Mutating a minibinder against the flagellar protein FliT

The starting design is a 64-residue minibinder that lays its long first helix across the helices of its target, the flagellar protein FliT from Leeia. Every structure and change in binding described here is a computational prediction rather than an observation.

Target sequence: MTESIPLTLEQLESLVSRLLEAARGEDWESVHELLPQLVTPLVDDTTAPAVQQRIQSLQQALSQLEPVLRARMRTLQDDLGAVSVAQRVNKAYSPG

Starting design: MSEREREREELRRQREEAAEFPARLFEIRLEIVDLLQGGGMSPEAKEEMREANRERVRQLRALP

Structure prediction before any mutation:
């Protein structure tokens, strides 16, 4: 059964927490599955101060995710470059 | 296909998947900012942020 159900604020908070945990644990398969589920939540009263505080906390949690994802990209690109270079050049010099 | 080519292909797939992460994260963050402002962000402001993000994503794909 495939459903397109909008998220509540509580569900989005839980999803972001799980996403941070997965990213920090290097569970990239879970990150790949969870990230597309991030959608704008249905919030009826965005002007309520408690709701705005929760949305601001979500924004901060998402900002903590960004450097982790950027580091993943850097690691993959370093590994890709190392495989290419090491097998052409460094094998000839026994770089150990 | 050599084992070296297989390793590079697997790393390329992982990089391509990971490259989607910053773009998707930006989209949800943009929508959350708009939500905090009560949906009042102008179309020009949104487009400027999207253009900046497209360049940022392009830079991540083309990392030297």
């Amino acid at each position: 059964m495939t459903e397109s159900i909008p998220l509540t604020l509580e569900q989005l908070e839980s999803l972001v927490s799980r996403l941070l945990e997965a990213a920090r644990g290097e569970d990239w398969e879970s990150v790949h599955e969870l990230l597309p589920q991030l959608v704008t939540p249905l919030v009826d009263d965005t002007t309520a101060p408690a709701v705005q505080q929760r949305i601001q906390s979500l924004q901060q949690a998402l900002s903590q995710l960004e450097p982790v994802l950027r580091a993943r990209m850097r690691t993959l690109q370093d590994d890709l470059g190392a495989v290419s270079v090491a097998q052409r050049v460094n094998k000839a010099y026994s770089p150990g | 296909m050599s084992e070296r080519e297989r390793e590079r292909e697997e790393l390329r797939r992982q990089r391509e998947e990971a490259a989607e992460f910053p773009a998707r994260l930006f989209e949800i963050r943009l929508e959350i900012v708009d939500l905090l402002q009560g949906g009042g962000m102008s179309p020009e402001a949104k487009e400027e942020m999207r253009e900046a993000n497209r360049e940022r994503v392009r830079q991540l794909r083309a990392l030297p």

The binder's L11 and R15 rest against target L80. Further along, binder F21, L25 and I28 cover a hydrophobic surface that includes target L35, L38, L62 and L69, while binder R29 and R56 form salt bridges with target E66. Binder L35 and L36 reach target P41 and I55, respectively. Each candidate mutates the current lead, which is initially this design.

Problem. Could you say whether R to N at position 4, E to Q at 17, R to K at 24 and E to L at 31 favour binding?

Solution. No, the prediction is unfavourable. In the current lead, R24 touches target L35 and hydrogen-bonds to the backbone of target P36. Lysine may do this less well, but the candidate cannot be placed reliably, and any of its mutations could be responsible.

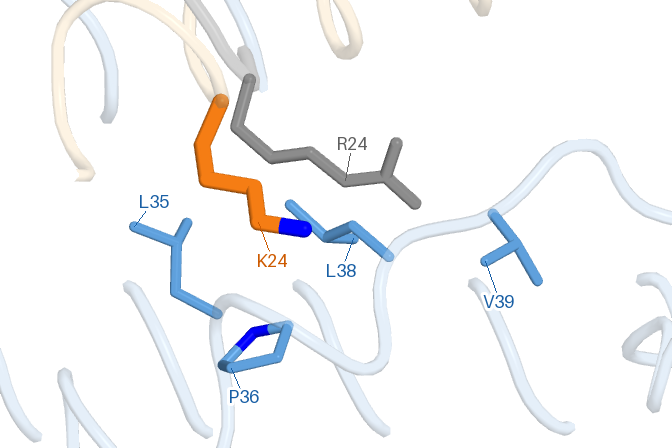
R to K at position 24, with the old side chain gray, the new one orange and target L35, P36, L38 and V39 blue. Throughout, dashed lines are the polar contacts of just the one model drawn; the text goes by what most predictions agree on, which may be fewer bonds.

Problem. Do F to R at position 21 and L to A at 25 improve recognition of the target?

Solution. No, predicted recognition worsens, and no dependable pose emerges. Binder F21 ordinarily covers target V31, H32, L35 and L69, while binder L25 meets target L62, L65 and E66. Adding charge and removing bulk probably suits this largely hydrophobic surface poorly.

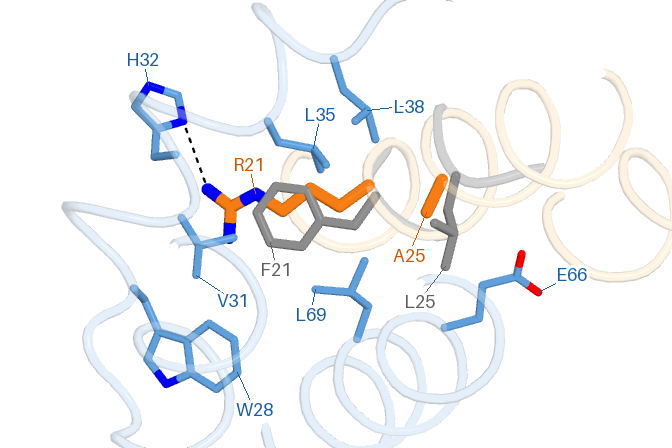
F to R at position 21 and L to A at 25, with target V31, H32, L35, E66 and L69.

Problem. How is the thermodynamic favourability of binding affected by A to V at position 18, R to V at 29, and L to E at both 35 and 36?

Solution. It is predicted to go down. The new placement is uncertain, but valine cannot keep binder R29's salt bridge to target E66, and glutamates seem poor substitutes for leucines resting on target P41 and I55.

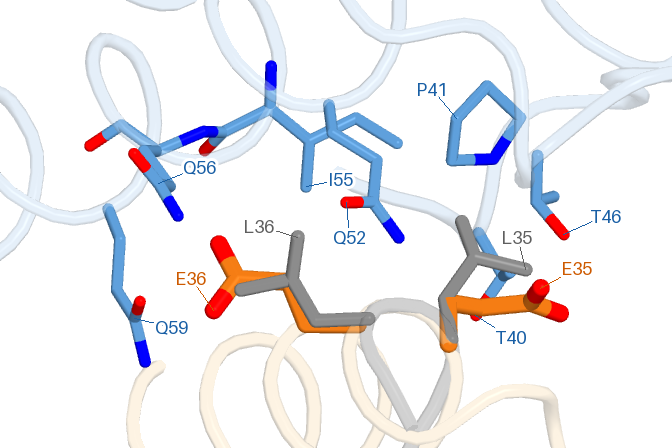
L to E at positions 35 and 36, laid onto the earlier design's pose, with target P41, Q52 and I55.

Problem. Are L to A at position 11 and A to V at 18 favourable for binding?

Solution. No, the prediction is strongly unfavourable. In the current lead, L11 lies against target D79 and L80, and binder A18 against target M73. Losing leucine's reach may be costly, though the mutations cannot be separated and no trustworthy pose is available.

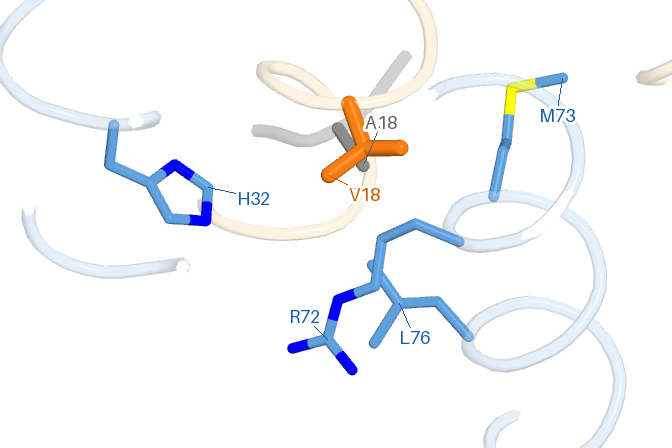
A to V at position 18, with target R72, M73 and L76.

Problem. Do R to K at position 29 and L to R at 63 confer improved recognition?

Solution. No, predicted recognition is about the same, so the current lead stays. Binder K29 keeps the salt bridge to target E66 and the contact with target L62, suggesting that either positive side chain serves. Position 63 lets go of target Q77 at little apparent cost.

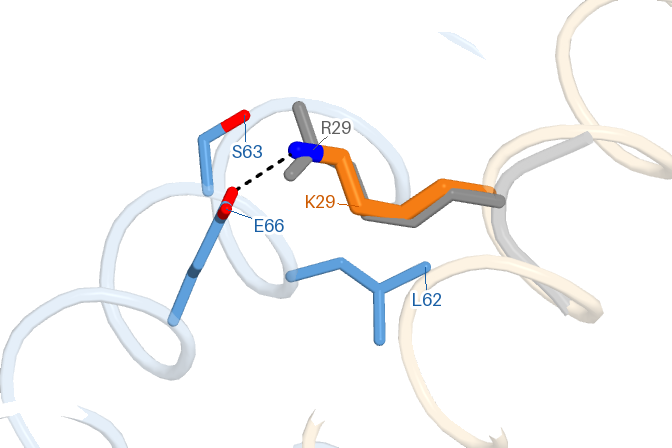
R to K at position 29, with target L62, S63 and E66.

Problem. What happens to the favourability of binding with R to T at position 8, L to Y at 11, L to F at 35 and L to K at 36?

Solution. It is predicted to fall sharply. The mutations alter both ends of the interface, where the old residues meet target L80 and V83 or target P41 and I55. Without a credible pose, the cause remains open.

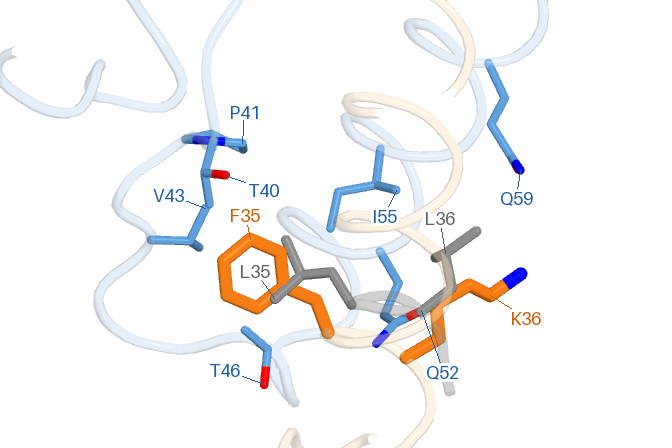
L to F at position 35 and L to K at 36, with target P41, Q52 and I55.

Problem. Could you say whether I to L at position 32 and L to A at 36 are favourable changes?

Solution. Yes, they are predicted to be favourable, and this candidate becomes the current lead. Binder L32 keeps isoleucine's contact with target Q59 and adds target P41, perhaps because leucine branches further from the backbone. Binder A36 still touches target I55 and keeps the backbone hydrogen bond to target Q52, which needs no large side chain.

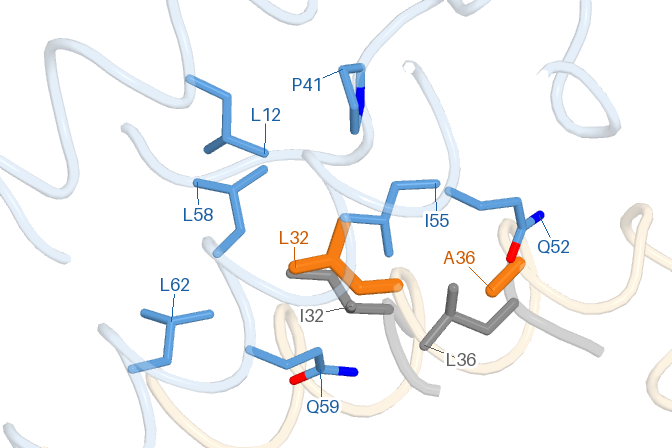
I to L at position 32 and L to A at 36, with target P41, Q52, I55 and Q59.

Problem. Is recognition improved by R to Q at position 8, R to K at 15, A to V at 18 and L to D at 35?

Solution. No, predicted recognition worsens greatly. Binder K15 loses arginine's contacts with target L76 and L80, and binder D35 loses leucine's with target P41 and I55. This lost hydrophobic packing is a plausible cause. Meanwhile, binder V18 adds target L76, and position 8 moves its hydrogen bond from target Q87 to S84.

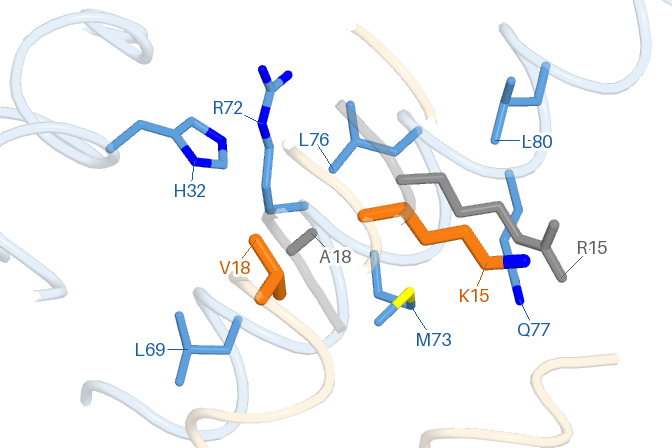
R to K at position 15 and A to V at 18, with target M73, L76, Q77 and L80.

Problem. How do E to R at position 17 and P to L at 22 affect the favourability of binding?

Solution. It is predicted to go up, and both mutations join the current lead. Binder P22 has no steady partner, whereas L22 settles against target E66 and L69. Removing proline may also steady the helix. Binder R17 simply keeps glutamate's contact with target H32.

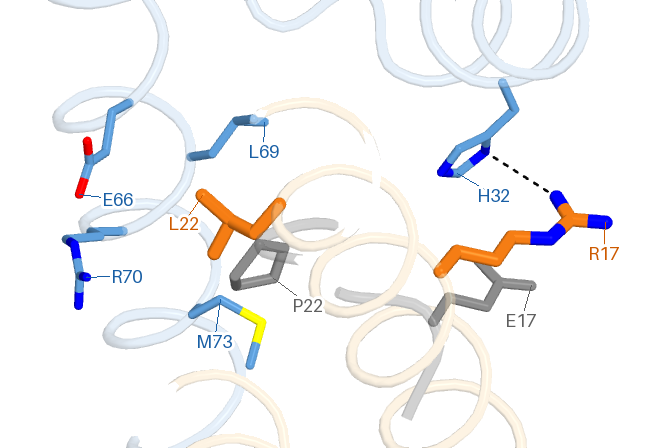
P to L at position 22 and E to R at 17, with target H32, E66 and L69.

Problem. Would F to Y at position 26, I to V at 28, E to P at 31 and L to K at 32 favour binding?

Solution. No, the prediction is unfavourable. Binder K32 abandons leucine's site among target P41, I55, L58 and Q59, and the shorter binder V28 loses target V39. Proline may also distort the helix. A new hydrogen bond from binder Y26 to target E66 apparently cannot compensate.

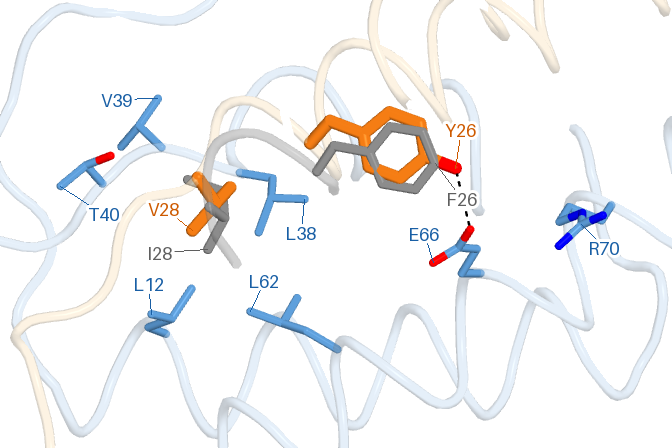
I to V at position 28 and F to Y at 26, with target L38, V39 and E66.

Problem. Do A to P at position 18 and L to I at 35 improve recognition?

Solution. No, predicted recognition worsens. Binder P18 adds target R72 and binder I35 adds target V43, so their contacts do not explain the decline. Proline, which lacks a backbone hydrogen bond donor, may strain the helix, and nearby binder R15 does lose target M73.

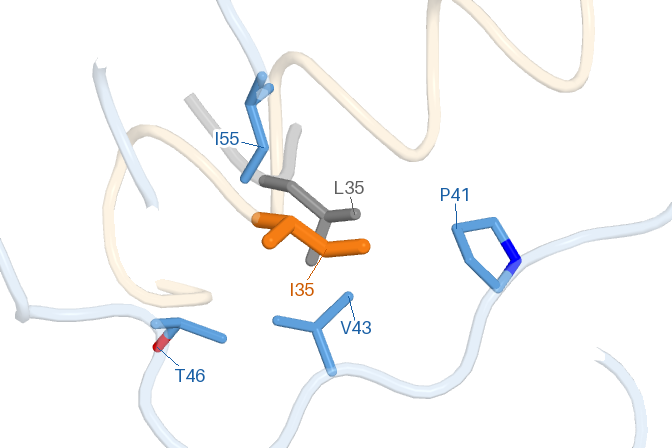
L to I at position 35, with target P41, V43, T46 and I55.

Problem. How is the favourability of binding affected by R to T at position 17?

Solution. It is essentially unaffected in the prediction, and the current lead keeps R17. Arginine rests against target H32 while threonine only grazes it, so this contact seems dispensable. That points to binder L22 as the likelier source of the earlier gain.

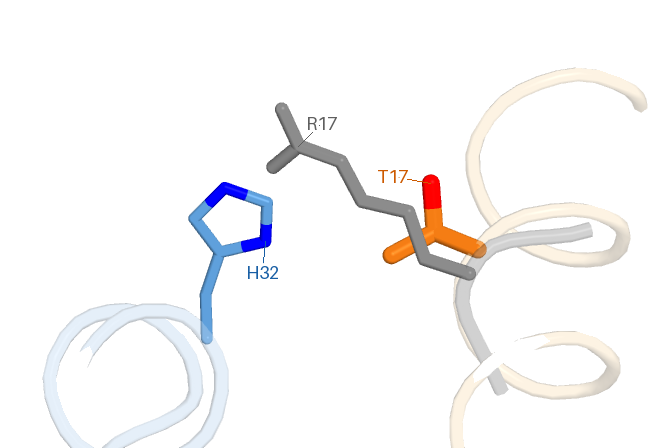
R to T at position 17, with target H32.

Problem. Could you say whether V to A at position 33 is a favourable change?

Solution. Yes, it is predicted to be favourable, and the current lead takes it up. Both side chains merely brush target Q59, so direct contact does not explain the gain. Binder R29 acquires a backbone hydrogen bond to target Q59 and a contact with target L62. Alanine suits helices better than valine and may help this stretch settle.

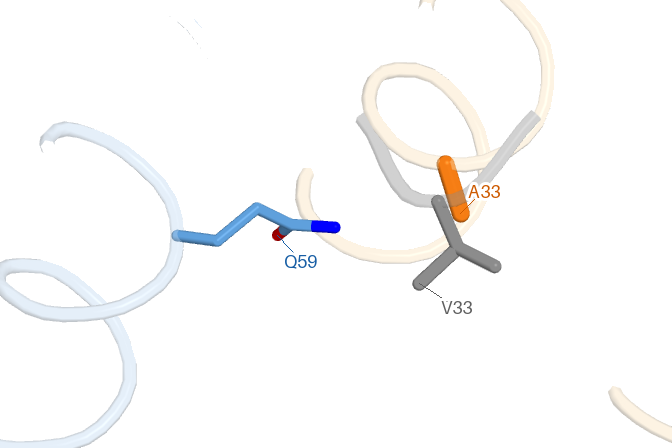
V to A at position 33, with target Q59.

Problem. Do F to L at position 21 and L to A at 35 confer improved recognition?

Solution. No, predicted recognition hardly changes, and neither mutation is kept. Binder L21 meets target V31, H32, L35 and L69 just as phenylalanine does, so the ring seems unnecessary. Binder A35 gives up packing against target P41 and only skims target T46, without an evident penalty.

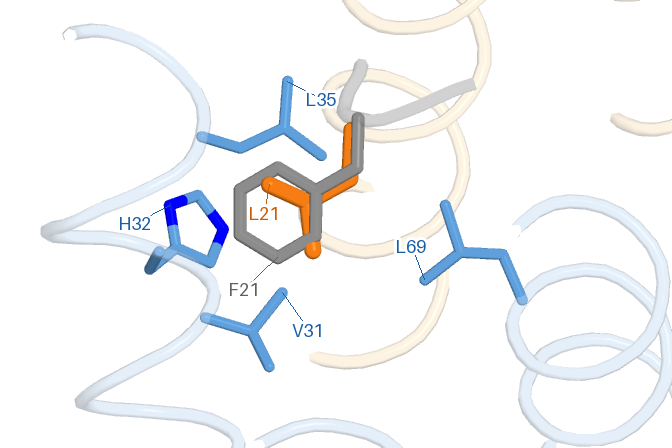
F to L at position 21, with target V31, H32, L35 and L69.

Problem. How does the favourability of binding respond to R to F at position 8, L to A at 22, L to F at 32 and A to M at 33?

Solution. It is predicted to go down. Binder F8 cannot make arginine's hydrogen bond to target Q87, and binder A22 loses target E66, R70 and M73. These losses may outweigh binder F32's new reach to target L12 and L62. Binder M33, like alanine, scarcely meets target Q59.

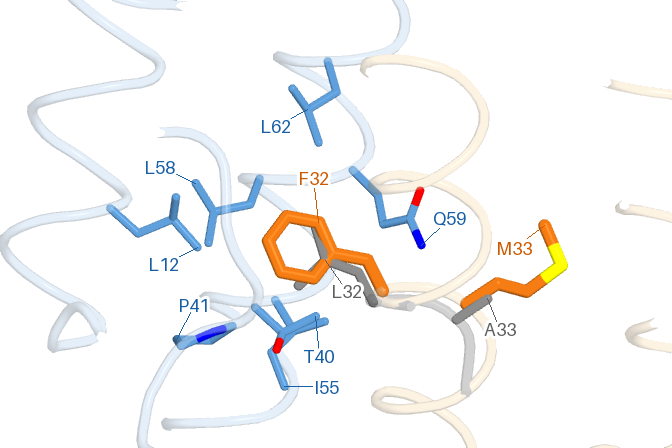
L to F at position 32 and A to M at 33, with target L12, L58, Q59 and L62.

Problem. Are R to L at position 4, Q to L at 14, A to V at 18 and L to I at 35 favourable for binding?

Solution. Yes, the prediction is favourable, and this candidate becomes the current lead. Binder V18 nestles against target L69, R72 and M73, where alanine makes only glancing contact. Binder L4 adds target A86, binder L14 stays on target L76, and binder I35 trades target T46 for V43. Better hydrophobic packing probably helps, though no single mutation can claim the credit. Since V18 and I35 are tolerated here, their companion mutations become the likelier causes of the earlier setbacks.

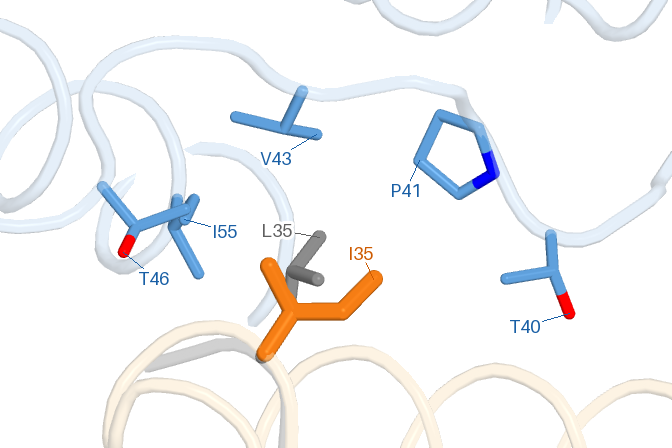
L to I at position 35, with target P41, V43 and T46.

Problem. Does E to K at position 5 improve recognition of the target?

Solution. No, predicted recognition is much the same, and the current lead keeps E5. Glutamate hydrogen-bonds to target Q87, which lysine hardly reaches. Near the edge of the interface, water may replace that bond cheaply.

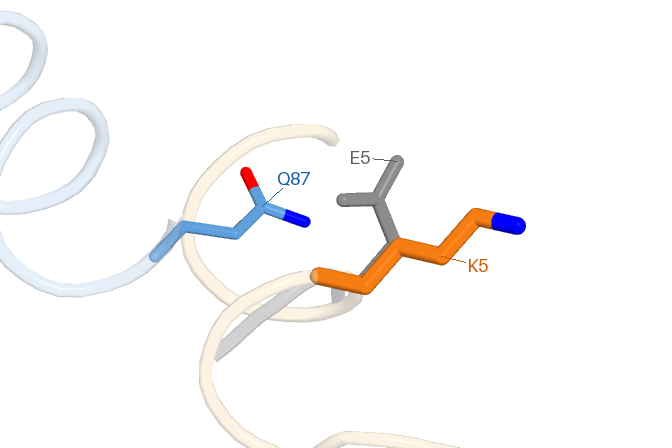
E to K at position 5, with target Q87.

Problem. How is the favourability of binding affected by R to L at position 15, R to E at 24, R to V at 29 and A to E at 36?

Solution. It is predicted to drop steeply, and the binder adopts a different pose. Position 15 loses its hydrogen bond to target Q77, position 24 its bonds to the backbone of target P36 and L38, and position 29 its salt bridge to target E66. Binder E36 finds no lasting partner. Together, the old polar contacts probably hold the helix in register.

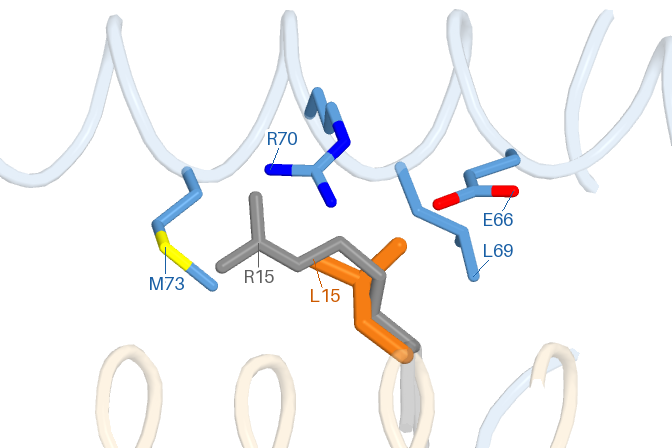
R to L at position 15, with the old binder laid onto the new pose, beside target E66, L69, R70 and M73.

Problem. Could you say whether L to Q at position 14 and F to S at 21 favour binding?

Solution. They are predicted to be neutral, neither favourable nor harmful, and the current lead stays. Binder Q14 still lies against target L76. Binder S21 loses target V31 but keeps target L35 and hydrogen-bonds to target H32, which may offset the missing ring. Position 21 therefore seems not to require hydrophobic bulk.

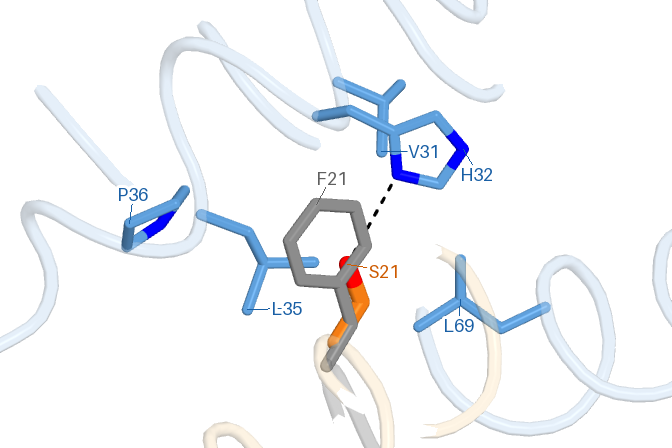
F to S at position 21, with target V31, H32 and L35.

The best design overall is predicted to bind far better than the start, and its new residues are L4, L14, R17, V18, L22, L32, A33, I35 and A36.

Final design: MSELEREREELRRLRERVAEFLARLFEIRLELADIAQGGGMSPEAKEEMREANRERVRQLRALP

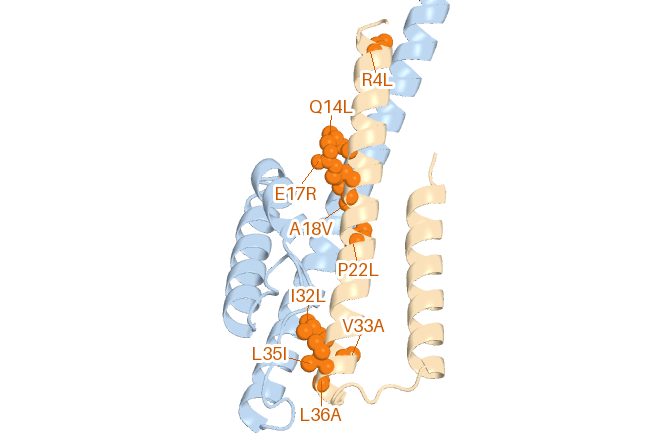
The whole final complex, with the target pale blue, the binder pale orange and side chains that differ from the start as orange spheres.

Against FliT, the predictions favour a long, regular helix with an aliphatic face. Binder L11 lies on target L80, binder V18 and L22 around target L69, and binder L32 and I35 beside target P41. Binder L25 and I28 fill the middle, against target L62 and L38, respectively. Alanine is preferred to valine at position 33 and suffices at 36.

Around that face, the predictions favour arginine at position 15 for target Q77, arginine at 24 for the target backbone at P36 and L38, and arginine or lysine at 29 for target E66. Binder positions 5, 14, 17 and 21 allow some variety. The changes to avoid appear to be proline within the helix, charged residues at 21, 32 or 35, trimming the leucines at 11, 22 or 25, and removing the anchoring arginines together. Most of these preferences come from mutations made in groups, so they remain inferences.